The target is the ribosomal silencing factor RsfS from Erysipelotrichaceae.

Target sequence: MNQTLETILKSIDKAKGYNTIVYDFNKFNPFIDYVVITTASNLRQVNALADYIREDLLKEQLPLKHIEGNKESKWVLVDADSVVVHIFEENERSVYALEKLYAGCDRVNF

Starting antibody Fv, numbered sequentially along each chain: VH: QVQLVQSGAEVKKPGASVKVSCKASGYTNGLSIAHWVRQAPGQGLEWMGRIVFFNGQAKYAPRLQDRVTMTRDTSTSTVYMELSSLRSEDTAVYYCARHSLKSYDEMYWGQGTTVTVSS VL: DVVMTQSPLSLPVTLGQPASISCKSSQSLDDGFFGTQLNWFQQRPGQSPRRLIYEASNRSSGVPDRFSGSGSGTDFTLKISRVEAEDVGVYYCMQTVQDPYTFGQGTRLEIK

All structures and binding effects described here are computed, not measured.

## Mutant 1: heavy S103V

Heavy S103, in CDR-H3, makes no steady contact with the target. Swapping it for valine is expected to reduce affinity, so the starting design remains the running best. The mutant cannot be placed reliably on the target, and contacts do not explain the loss.

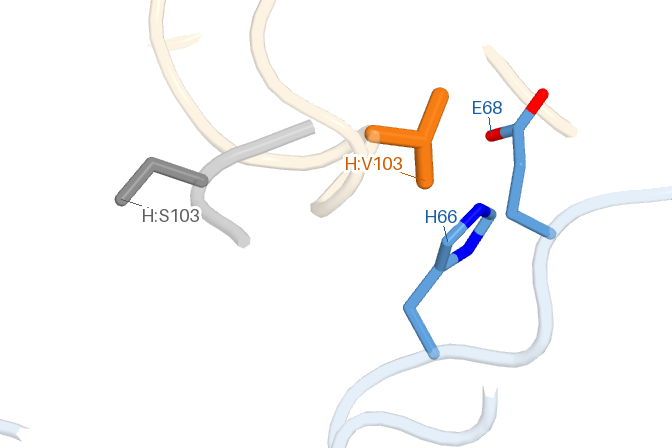
Heavy S103V overlaid on the earlier pose, with the old side chain gray, the new one orange, and target H66 and E68 blue. Here and below, any dashes link polar atoms that lie close in one sampled model; the text counts only contacts that most of the models share.

## Mutant 2: heavy N55T, light F34Q

Heavy N55 in CDR-H2 hydrogen-bonds to target S94, while light F34 in CDR-L1 lies against target I67, E68, G69, N70 and V76. With both swapped, computed binding goes down. No dependable pose emerges. Losing the broad phenyl ring is a plausible cause, but the two swaps are not separated.

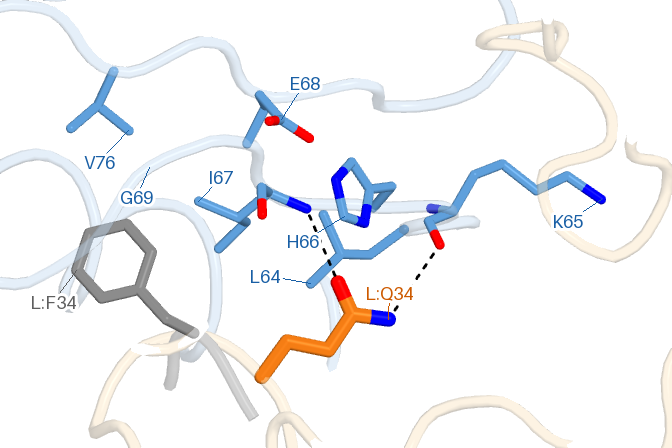
Light F34Q with target H66, I67, E68, G69 and V76.

## Mutant 3: heavy V52M, light V97Y

Two valines grow larger: heavy V52 in CDR-H2, which touches target W75, and light V97 in CDR-L3, which only grazes target N70. The predicted effect is negative. The binding geometry is uncertain, though either bulkier side chain might crowd the interface.

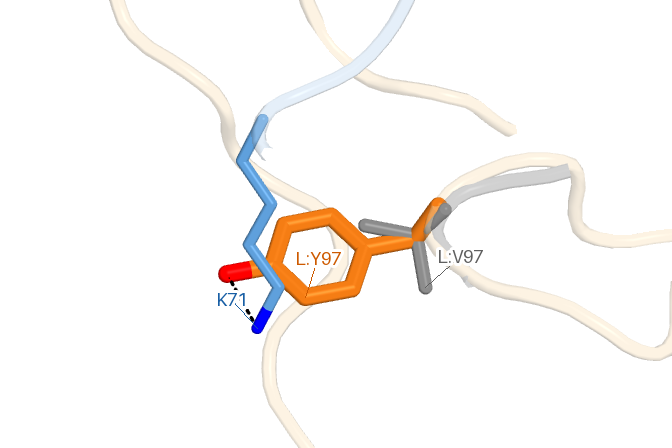
Light V97Y with target K71.

## Mutant 4: light F34E

Glutamate replaces the ring that covers target I67 through N70 and V76. This single swap is predicted to be deleterious. The model finds no convincing pose. Glutamate probably suits the site poorly because it gives up nonpolar surface and brings a negative charge near target E68.

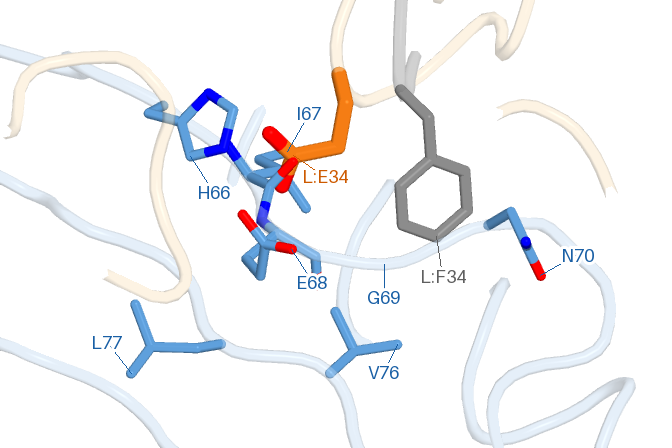
Light F34E overlaid on the earlier pose, with target I67, E68, G69, N70 and V76.

## Mutant 5: heavy L101F, light F34G

Heavy L101 in CDR-H3, nestled against target E68, W75 and L77, becomes aromatic, while light F34 loses the side chain that spans target I67 through N70. Together the swaps are expected to hurt. The new contacts are unresolved. Glycine cannot supply the ring's packing, so heavy L101F need not be to blame.

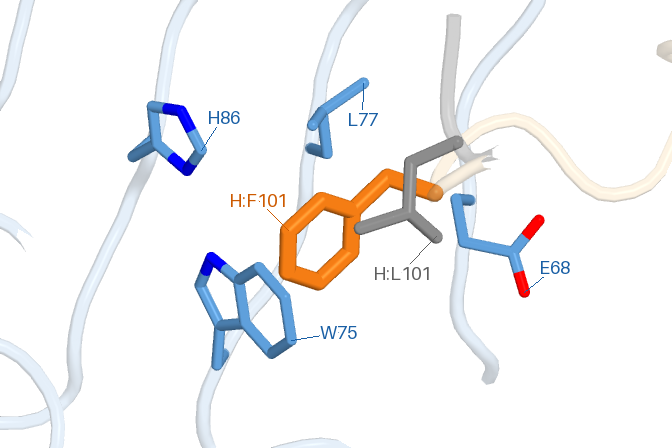
Heavy L101F overlaid on the earlier pose, with target E68, W75, L77 and H86.

## Mutant 6: light G32H

Light G32 in CDR-L1 has no lasting contact with the target. When it becomes histidine, computed binding goes down. There is no trustworthy pose to explain why, but glycine permits backbone angles that other residues disfavor, and this loop may need them.

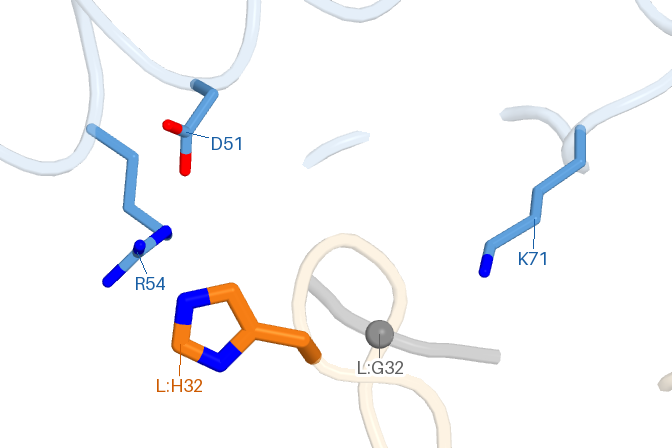
Light G32H with target D51, R54 and K71.

## Mutant 7: heavy L101H, heavy Y104H

Histidines replace two CDR-H3 residues: heavy L101, which meets target E68, W75 and L77, and heavy Y104, which rests on target H66. The pair is expected to reduce affinity. The mutant's placement is unclear. A polar ring may be a poor substitute for leucine beside target W75 and L77, although losing the tyrosine could also matter.

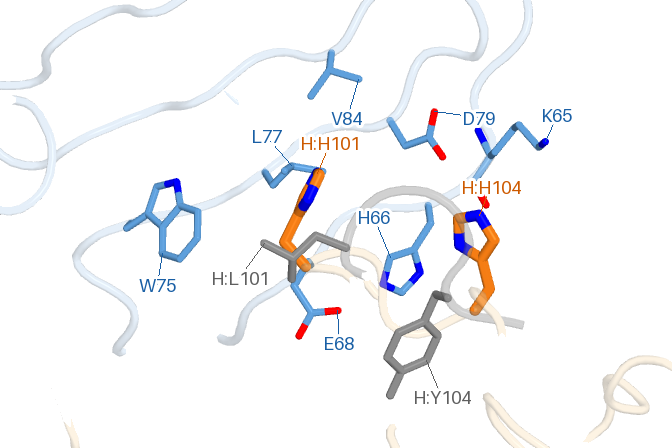
Heavy L101H and Y104H overlaid on the earlier pose, with target H66, E68, W75 and L77.

## Mutant 8: light G32M, light F33H

Light G32 has no steady partner, but its CDR-L1 neighbor F33 contacts target N47, A50, D51 and R54 on a helix, as well as I67. Swapping both is predicted to be deleterious. No reliable complex results. As in mutant 6, the glycine is gone, which may contribute.

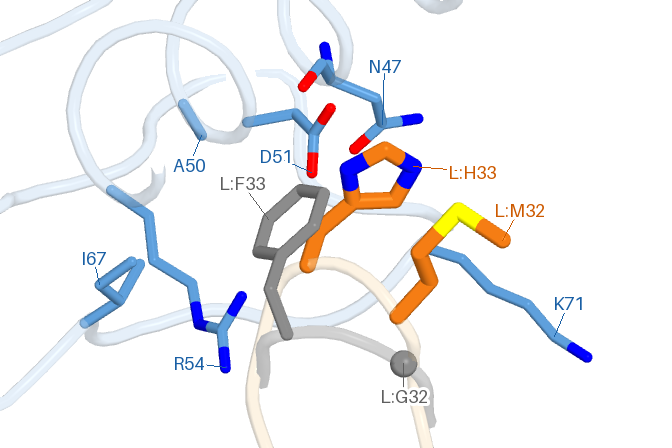
Light G32M and F33H with target N47, A50, D51, R54 and I67.

## Mutant 9: heavy F54L

Heavy F54 in CDR-H2 sits on a hydrophobic patch formed by target W75, A97 and L98. Leucine here is expected to hurt, leaving the starting design as the running best. The pose is again uncertain. Since leucine is also nonpolar, the ring's reach or flat shape probably matters.

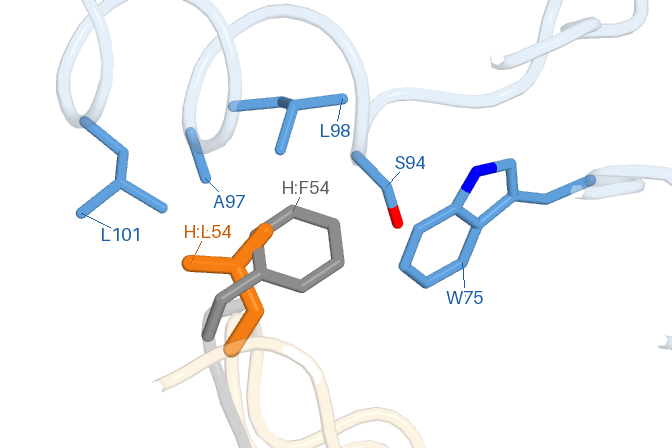
Heavy F54L with target W75, S94, A97 and L98.

## Mutant 10: heavy Q57E, light F33V

Heavy Q57 in CDR-H2 hydrogen-bonds to target E92, and light F33 leans on target N47, A50, D51, R54 and I67. Computed binding goes up, and both swaps enter the running best.

Light V33 makes a smaller footprint, on target A50 and D51. Heavy E57 trades its hydrogen bond for a like-charge encounter with target E92, and heavy N55 loses its bond to target S94. These contacts do not explain the gain. Valine may let the loop settle more comfortably, but neither swap is tested alone.

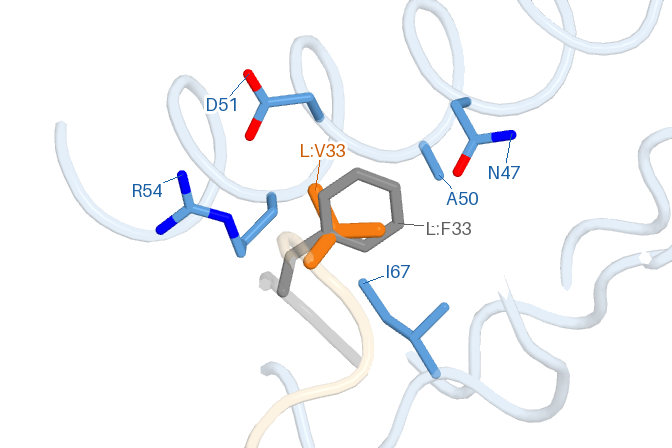
Light F33V with target N47, A50, D51, R54 and I67.

## Mutant 11: heavy N55L

In the running best, heavy N55 still touches target S94 but no longer hydrogen-bonds to it. The swap to leucine is expected to enhance affinity and is carried forward.

Heavy L55 reaches target W75, F88 and L98 while keeping S94. Elsewhere, heavy I33 meets target E68 and the light G32 backbone hydrogen-bonds to target R54, although heavy F54 loses target A97. The likely lesson is that a polar residue with no hydrogen bond to the target is worth replacing when hydrophobic surface lies within reach.

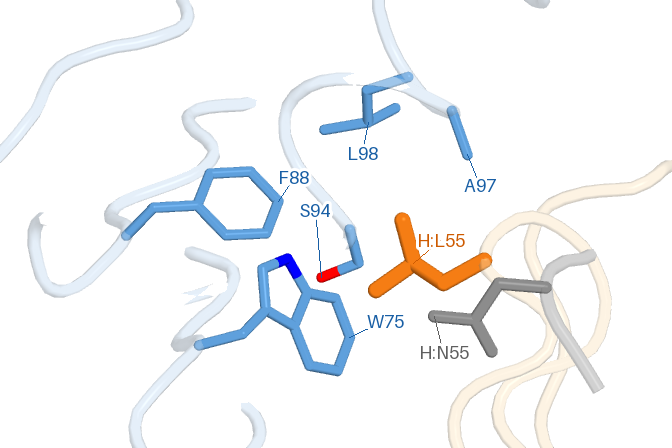
Heavy N55L with target W75, F88, S94 and L98.

## Mutant 12: heavy L55F, heavy K102R

Heavy L55 fits against target W75, F88, S94 and L98. Heavy K102 in CDR-H3 touches target I32 and V84, forms a salt bridge with D79 and hydrogen-bonds to the D81 backbone. The predicted effect of enlarging both is negative, and neither swap is kept.

Heavy R102 preserves the lysine's interactions but comes near the positive target K65. Heavy F55 exchanges target F88 for A97, and heavy F54 loses target W75 and L98. Light V33 and F34 pick up target R54 and K71 respectively, while the light G32 hydrogen bond disappears. Crowding between adjacent rings, charge repulsion or both could be responsible.

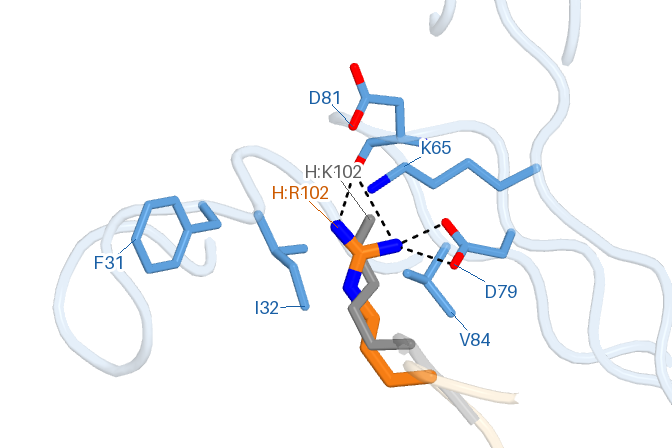
Heavy K102R with target I32, K65, D79, D81 and V84.

## Mutant 13: heavy V52I, heavy F53T

In CDR-H2, heavy V52 touches target W75, whereas heavy F53 has no steady target contact. This pair of swaps is predicted to be beneficial and joins the running best.

Heavy I52 still meets target W75, and heavy T53 stays out of contact. The differences appear in the light chain: D31 gains contact with target N70 and a hydrogen bond to the target K71 backbone, V33 shifts from target I67 to R54, and G32 loses its bond to target R54. The Fv may be seated a little differently, though the credit cannot be assigned to either swap.

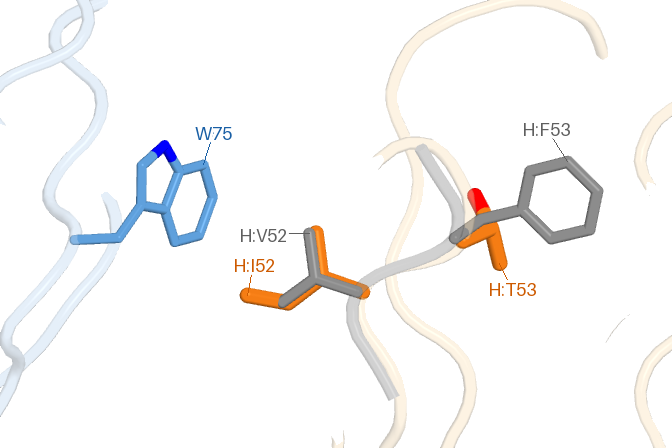
Heavy V52I and F53T with target W75.

## Mutant 14: heavy D105Y, light Q37K

Heavy D105 in CDR-H3 has no stable partner on the target, and light Q37 in CDR-L1 just brushes target G69. These swaps are expected to reduce affinity, so the running best stands. Light K37 gains a hydrogen bond to the target G69 backbone, while heavy Y105 adds no steady contact. The contacts leave the loss unexplained, but they show that an extra hydrogen bond does not guarantee a better prediction.

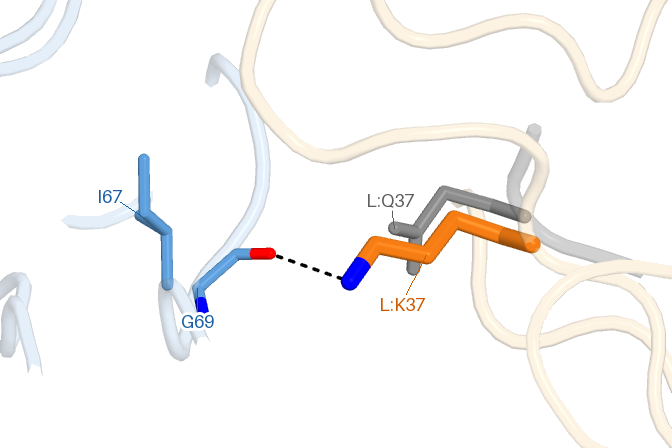
Light Q37K with target I67 and G69.

## What this target wants

The overall best is mutant 13, whose predicted binding is far better than that of the starting design. It carries heavy V52I, F53T, N55L and Q57E, together with light F33V.

Final sequence: VH: QVQLVQSGAEVKKPGASVKVSCKASGYTNGLSIAHWVRQAPGQGLEWMGRIITFLGEAKYAPRLQDRVTMTRDTSTSTVYMELSSLRSEDTAVYYCARHSLKSYDEMYWGQGTTVTVSS VL: DVVMTQSPLSLPVTLGQPASISCKSSQSLDDGVFGTQLNWFQQRPGQSPRRLIYEASNRSSGVPDRFSGSGSGTDFTLKISRVEAEDVGVYYCMQTVQDPYTFGQGTRLEIK

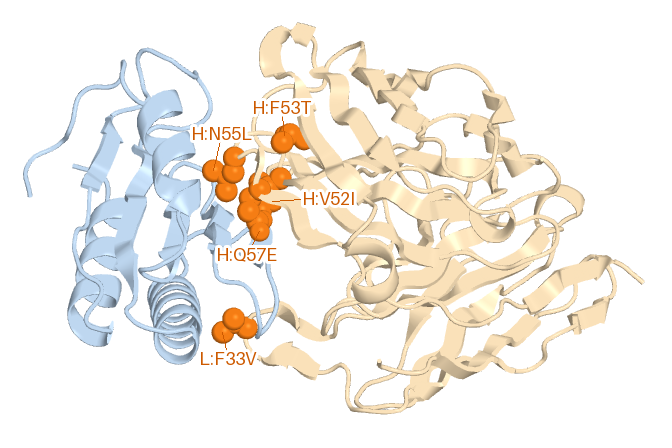
The final complex, with the target pale blue, the binder pale orange and the side chains that differ from the start as orange spheres.

The predictions favor a hydrophobic cluster around target W75, built from heavy I33, I52, F54, L55 and L101. The clearest preferences, each supported by a single swap, are phenylalanine over leucine at heavy 54 and leucine over asparagine at heavy 55, where the side chain also reaches target F88 and L98.

Around that cluster, the favored design keeps an aromatic light F34 along target I67 through K71, a compact light V33 against the target helix, and glycine at light 32. Heavy Y104 rests on target H66. Polar anchors include the salt bridge from heavy K102 to target D79 and the hydrogen bond from light D31 to the target K71 backbone.

The predictions argue against an acid at light 34, histidine at light 32 and valine at heavy 103, even though the original residues at those last two positions make no steady side-chain contact. Methionine at heavy 52, rings at heavy 55 or 101 and arginine at heavy 102 also call for caution, although each is tried only alongside another swap.